A tyrosine stands out on this face of the DUF7344 domain-containing protein from Halobellus. It is the only aromatic residue in a mostly helical site that mixes leucines with charged and polar side chains.

Target sequence: MVYSRNGADSSAERREDSEQLADDQLYQALASRTRRRLLFFLLDEKESTVETVATVLAGWNADETGSMSTAADRDKILLELSHNHLPRLEEAGLLSYDRQGGDLRIERLDPLLAALVSKSVDSERMPES

Starting minibinder, 63 residues: MFEAFLEVFESKGGSNDPGFQFMLHVIKKYRRWVRENGRELTEEEVEEFVEEAYEEFLEELSQ

Structure prediction before any mutation:
Amino acid sequence: MVYSRNGADSSAERREDSEQLADDQLYQALASRTRRRLLFFLLDEKESTVETVATVLAGWNADETGSMSTAADRDKILLELSHNHLPRLEEAGLLSYDRQGGDLRIERLDPLLAALVSKSVDSERMPES
Amino acid sequence: MFEAFLEVFESKGGSNDPGFQFMLHVIKKYRRWVRENGRELTEEEVEEFVEEAYEEFLEELSQ
């Protein structure tokens, strides 16, 4: 029989398991340059759509490769967002994704985390290339 | 949750890209600051803190 005072121990155990899962998921979410750029855009816009984000990211990729963005490039990114990036970010608790309408909303992030994401993306632009 | 994230992030080394390395730098600086000051940053303090860490990071890259 578990005592009511053992609730603190249960909370600690759940907290450790939750933190371990969240740590892995958050680390995986933030390790991707594409996902950091996605978050950066949403931190500024607050709300958007999968289609808009795909357009923005396609343009970013085109700049990096010195190529022109095509409809096929955007469609490929849209699939990658829907099947990979957005599920990972949603699982990590960083955004809400309404699959029916394609709506995206940034979650409340710790202020330091939000600043980290924003400045990390800005640091990639500083090399003047 | 956030504190546990910082520990895992720091221990894994992460990606080699500059954006990730900058985040690691700030995380280490933040943990030291909290330890020394006994409180978390306010929202108003975060912007200056991150800007200061960014300048430090750039200086380290130039070495």
């Amino acid at each position: 029989m578990v005592y009511s005072r053992n609730g603190a121990d249960s909370s600690a155990e759940r907290r450790e398991d939750s933190e371990q899962l969240a740590d892995d998921q958050l680390y995986q979410a933030l390790a991707s340059r594409t996902r950091r750029r996605l978050l950066f855009f949403l931190l500024d816009e607050k709300e958007s759509t999968v289609e808009t984000v795909a357009t923005v990211l396609a343009g970013w990729n085109a700049d990096e490769t010195g190529s022109m963005s095509t409809a096929a490039d955007r469609d490929k990114i849209l699939l990658e967002l829907s099947h990979n990036h957005l599920p990972r970010l949603e699982e990590a608790g960083l955004l809400s994704y309404d699959r029916q309408g394609g709506d995206l909303r940034i979650e409340r992030l710790d202020p330091l985390l939000a600043a980290l994401v924003s400045k990390s993306v800005d640091s990639e632009r500083m090399p003047e290339s | 949750m956030f504190e546990a994230f910082l520990e895992v992030f720091e221990s894994k080394g992460g990606s080699n890209d500059p954006g990730f390395q900058f985040m690691l730098h700030v995380i280490k600086k933040y943990r030291r600051w909290v330890r020394e000051n006994g409180r978390e940053l306010t929202e108003e303090e975060v912007e200056e803190f991150v800007e200061e860490a960014y300048e430090e990071f750039l200086e380290e890259l130039s070495q």

Every structure and outcome here is a computed prediction, and none has been measured at the bench.

The tyrosine is target Y27, and at the start binder F20 lies against it. The binder's second and third helices cover the target helix running from P111 to S123, while binder D17, in a loop, pairs with target R36. Each round makes swaps in the template, meaning the best design so far.

## Round 1: positions 8 and 30

Swapping V to T at position 8 and Y to F at position 30 scores about level with the template, which stays. Binder V8, in the first helix, only grazes target D24, and binder Y30, in the second, rests on target L112. The variant cannot be placed reliably, so its contacts offer no explanation.

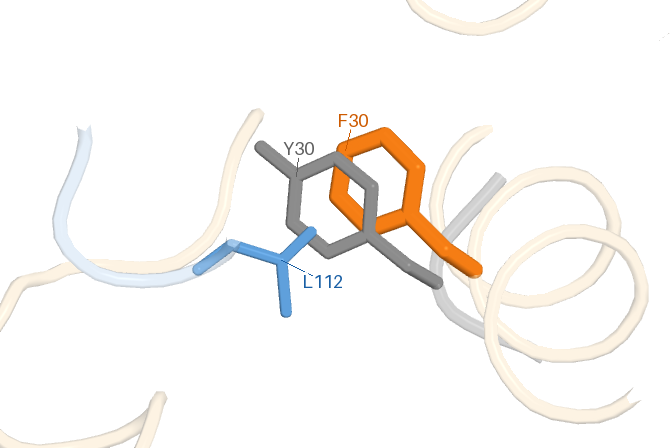
Y to F at position 30 beside target L112, with the old side chain gray, the new one orange and target residues blue. Throughout, dashed lines are the polar contacts of just the one model drawn; the discussion ignores those that don't recur across predictions.

## Round 2: positions 10 and 20

With E to L at position 10 and F to M at position 20, the design scores above the template, and both swaps are kept. Position 10, in the first helix, has no stable target contact either way. Binder M20 keeps the ring's contacts with target Y27 and A31 and adds L30, while binder M23 leaves target R36. Flexible methionine may fit this patch better, but neither swap is tested alone.

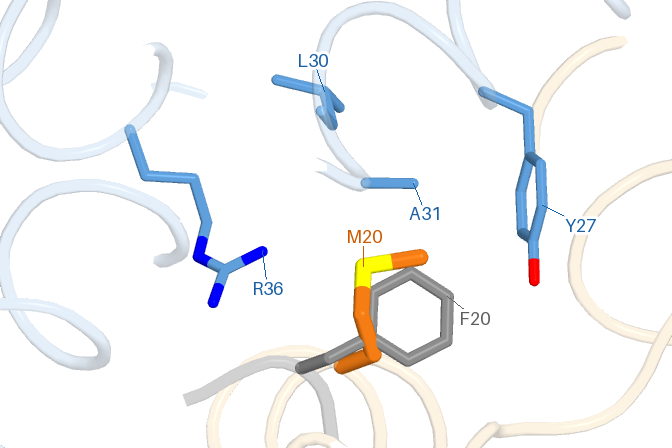
F to M at position 20, with target Y27, L30, A31 and R36.

## Round 3: positions 8 and 31

V to N at position 8 and R to L at position 31 together score above the template and carry forward. In the template, binder V8 lies against target D23 and Y27. Asparagine keeps the D23 contact and hydrogen bonds to target Q20 and D24, and binder F5 also reaches D23. An amide plausibly suits this polar patch, although position 31, which holds no target contact before or after, could contribute.

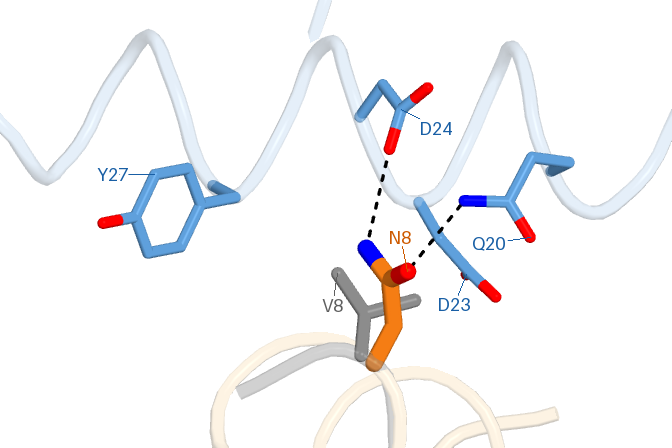
V to N at position 8, with target Q20, D23, D24 and Y27.

## Round 4: positions 22 and 30

Pairing F to Y at position 22 with Y to E at position 30 scores far below the template, and both are dropped. In the second helix, binder F22 leans on target K119 and S120, and binder Y30 covers target L112. The variant has no dependable placement. A charge beside leucine or an added hydroxyl at position 22 could each be costly.

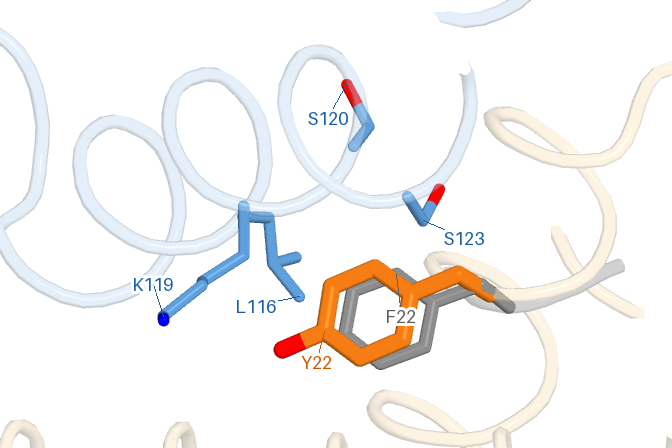
F to Y at position 22, with target L116, K119, S120 and S123.

## Round 5: position 12

On its own, K to E at position 12 scores far below the template and is discarded. Binder K12, in the first helix, forms a salt bridge with target D24 and touches Y27. Glutamate keeps only the Y27 contact, and binder N8 also loses its hydrogen bond to D24. A likely reason is that the new negative charge repels the target's aspartate.

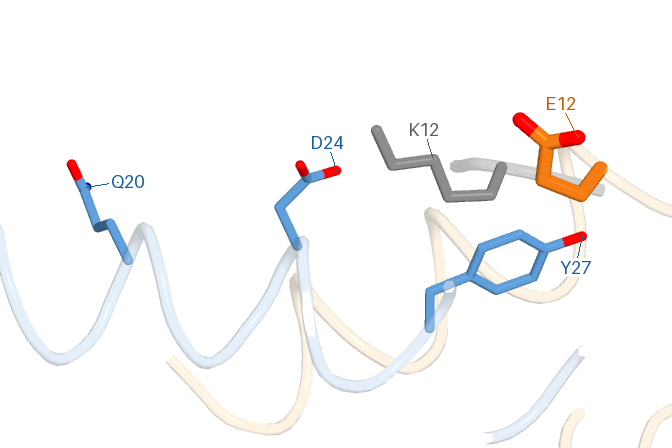
K to E at position 12, with target Q20, D24 and Y27.

## Round 6: positions 2, 8 and 12

This round combines F to E at position 2, N to D at position 8 and K to L at position 12. It scores far below the template, so none is kept. Binder F2 normally sits against target D110, L112 and L113, while binder N8 and K12 engage target D24. The variant's position is uncertain, but it plausibly suffers from losing a ring and bringing acids toward two acidic spots.

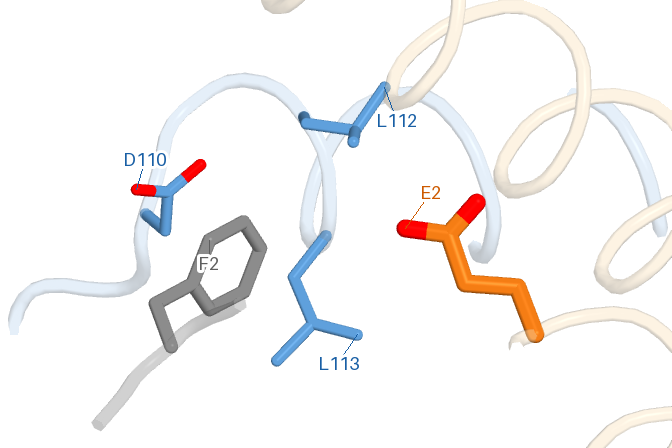
F to E at position 2, with the variant laid onto the earlier pose beside target D110, L112 and L113.

## Round 7: position 17

Changing D to N at position 17 scores below the template, so aspartate stays. The binder loop's salt bridge with target R36 becomes a hydrogen bond. The swap also removes a negative charge from near target E124, but the charged pairing appears to be worth more than that relief.

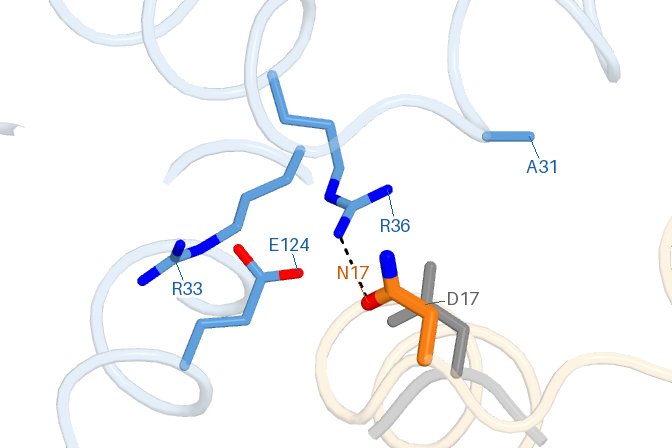
D to N at position 17, with target A31, R33, R36 and E124.

## Round 8: position 8

N to Y at position 8 scores above the template and is adopted. The binder's new tyrosine gives up the hydrogen bond to target Q20, keeps one to D24, and lies against D23, D24 and Y27. As a lone swap it earns the credit, probably because it adds a broad packing surface while still offering a polar partner to the aspartate.

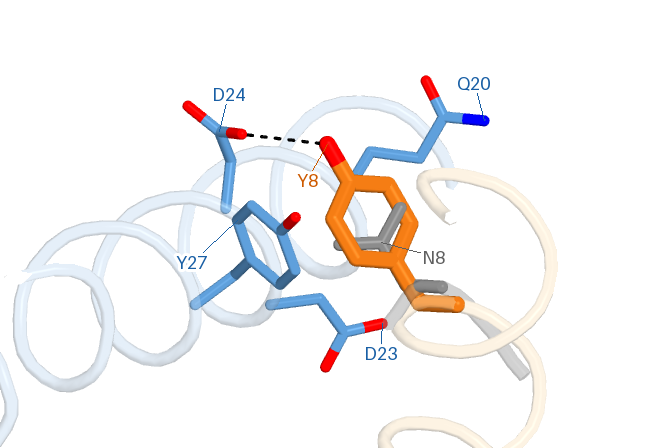
N to Y at position 8, with target Q20, D23, D24 and Y27.

## Round 9: position 22

After F to L at position 22, the design scores above the template and replaces it. Both side chains rest on target K119 and S120, so the contacts do not explain the gain. The smaller leucine may simply settle more easily against the target helix.

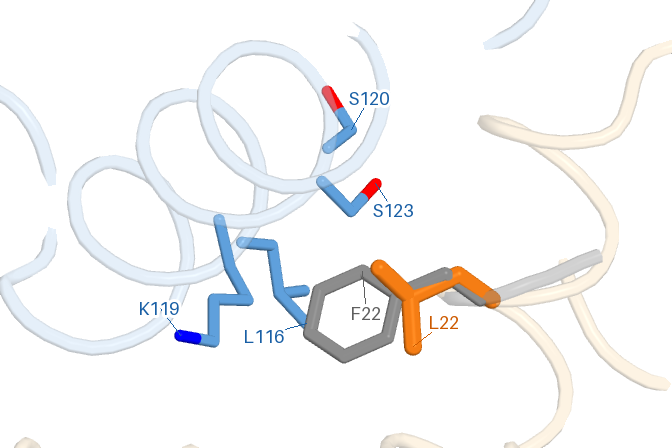
F to L at position 22, with target L116, K119, S120 and S123.

## Round 10: positions 5, 22 and 51

Together, F to L at position 5, L to I at position 22 and E to M at position 51 score far below the template and are set aside. Binder L5 keeps target L26 and Y27 but misses D23 and L30, which the ring reaches. Binder I22 touches target S123 in place of K119 and S120, and binder M51 loses the salt bridge to K119.

The binder's first two residues gain contacts, but its L6 and M20 lose some packing, and its Y8 no longer hydrogen bonds to target D24. The blame cannot be assigned to any one swap.

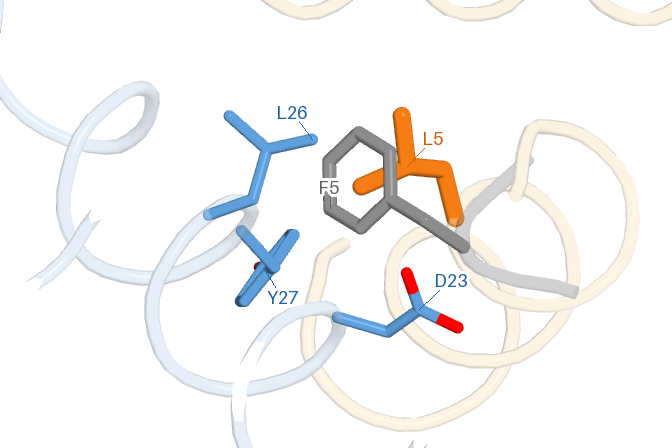
F to L at position 5, with the old binder laid onto the new pose beside target D23, L26 and Y27.

## Round 11: positions 12, 18 and 58

The swaps are K to Q at position 12, P to I at position 18 and L to K at position 58. The result scores above the template, and all three carry forward. Binder Q12 stays on target Y27 without the salt bridge to D24. The other two positions, previously without stable contacts, now join in: binder I18 meets target S123, and binder K58 meets target M126. Binder Y54 gains packing and a backbone hydrogen bond at target D122, and binder M20 trades target L30 for R36.

The wider interface may explain the gain. Since the salt bridge at position 12 is dispensable here, round 5 probably reflects the added acid more than the missing lysine.

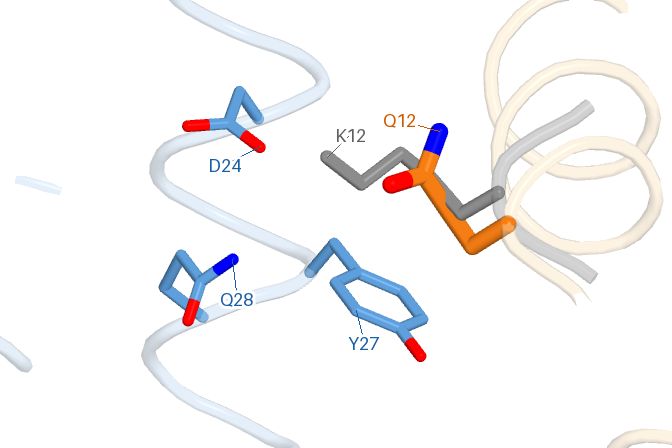
K to Q at position 12, with target D24, Y27 and Q28.

## Round 12: position 23

M to Y at position 23 scores far below the template, and methionine remains. In this template, binder M23 sits among target R36, L116 and S120. Tyrosine keeps these, adds L30 and V117, and hydrogen bonds to S120 and the V117 backbone. However, binder I18 and L22 leave target S123, and binder M20 leaves R36. The rigid ring may wedge its neighbours away, so more contact at one residue need not improve the whole interface.

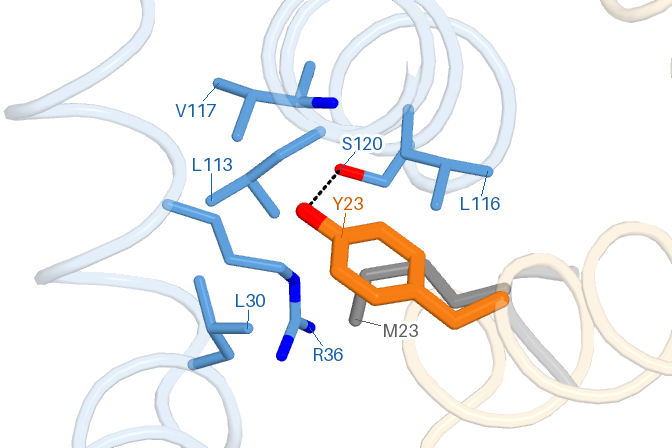
M to Y at position 23, with target L30, R36, L116, V117 and S120.

## Round 13: position 22

A design with L to E at position 22 scores far below the template and is not kept. By now binder L22 lies against target K119 and S123. Glutamate hydrogen bonds to S123 but forms no salt bridge with the lysine, and binder I18, M20 and M23 each lose packing. This position seems to need a nonpolar surface against the carbon chain of K119.

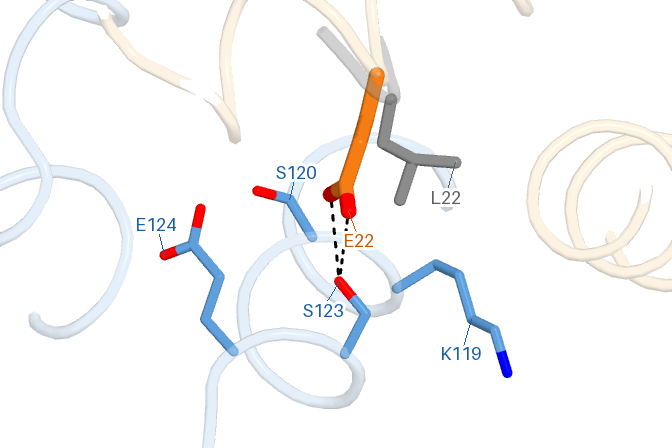
L to E at position 22, with target K119, S120, S123 and E124.

## Round 14: position 62

S to A at position 62 scores roughly even with the template, which is left unchanged. Neither residue, at the end of the binder's third helix, contacts the target consistently. Binder V46 slips off target P111 with no evident cost.

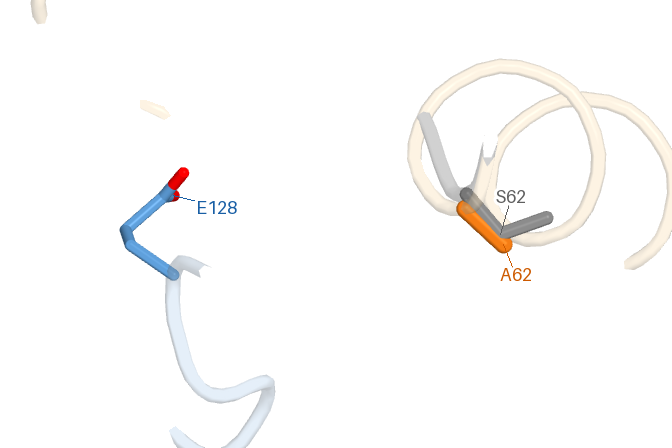
S to A at position 62, with target E128.

## Round 15: positions 9 and 20

Combining F to E at position 9 with M to E at position 20 scores far below the template, and both are rejected. Binder F9 rests on target Y27, a contact that E9 loses. Binder E20 hydrogen bonds to Y27 but gives up methionine's packing against target Y27, A31 and R36. The binder shifts, bringing its M23 and L24 onto Y27 and taking its F2 off target D110, L112 and L113. Charges are probably poor substitutes for nonpolar cover around the target's ring.

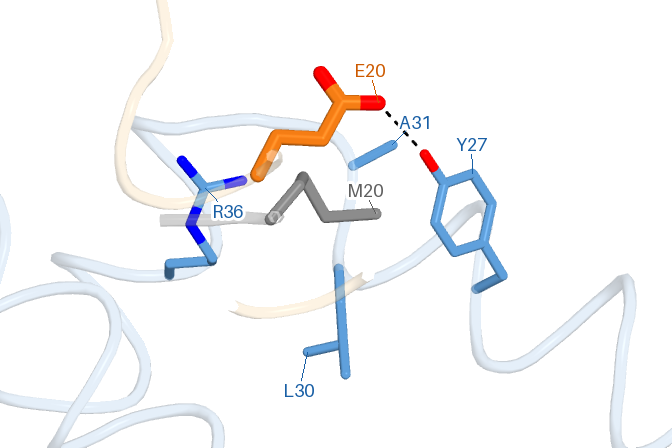
M to E at position 20, with target Y27, L30, A31 and R36.

## Round 16: position 54

The single swap Y to I at position 54 scores far below the template, so tyrosine stays. From the third helix, binder Y54 lies along target K119, D122 and S123 and hydrogen bonds to the backbone of the latter two. Isoleucine reaches only K119, and binder F2, L22 and K58 also lose contacts. The ring's reach and its hydroxyl may both matter, and this swap removes them together.

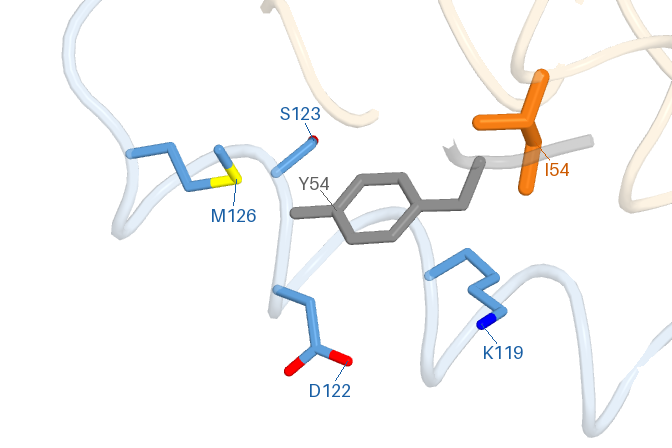
Y to I at position 54, with target K119, D122, S123 and M126.

## Round 17: positions 9 and 51

With F to W at position 9 and E to K at position 51, the design scores far below the template, and neither is kept. Binder W9 stays on target Y27, adds a backbone hydrogen bond with it and reaches A31. Yet binder F2 loses target D110 and L113, and binder F5 loses target L26. Binder K51 forfeits glutamate's packing and salt bridge with target K119. Crowding of the first helix, charge repulsion or both could be responsible.

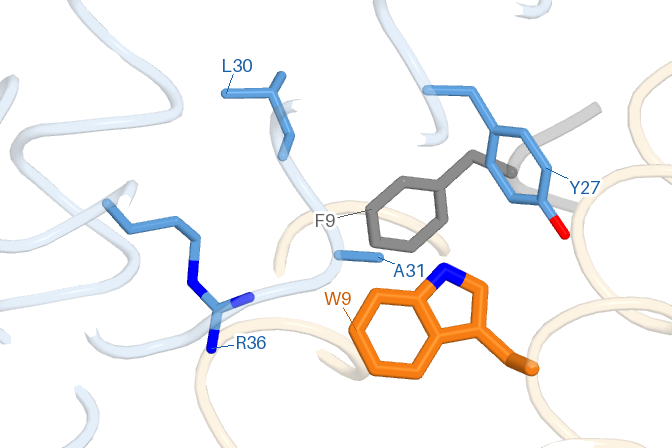
F to W at position 9, with the old binder laid onto the new pose beside target Y27, L30, A31 and R36.

## What the target wants

The best design is the template from round 11. It scores far above the start, and its interface is predicted with confidence. Its new residues are Y8, L10, Q12, I18, M20, L22, L31 and K58.

Final sequence: MFEAFLEYFLSQGGSNDIGMQLMLHVIKKYLRWVRENGRELTEEEVEEFVEEAYEEFKEELSQ

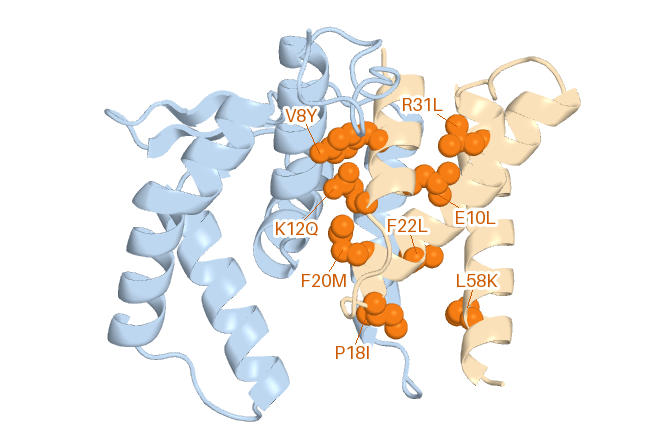
The final complex, with the target pale blue, the binder pale orange and side chains that differ from the start as orange spheres.

The predictions favor a binder that surrounds target Y27 with uncharged, mostly aromatic or hydrophobic side chains, here F5, Y8, F9, Q12 and M20. Tyrosine at position 8 has the most direct support, combining packing with a hydrogen bond to target D24. Binder F2, L6, V26, I27 and Y30 cover the target's leucine patch at L112, L113 and L116.

Farther along that target helix, single swaps favor leucine at binder position 22, flexible methionine at 23 and tyrosine at 54, where it can reach the target backbone. An acid is preferred at binder position 17, facing target R36, and probably at 51, facing target K119, though that position is never changed alone.

The predictions argue against acids at binder positions 12 and 22, large rings at 22 and 23, and a short branched side chain at 54. Combined swaps also cast doubt on acids at 2, 8, 9, 20 and 30. On this target, a new hydrogen bond is not expected to strengthen binding if it costs the packing around it.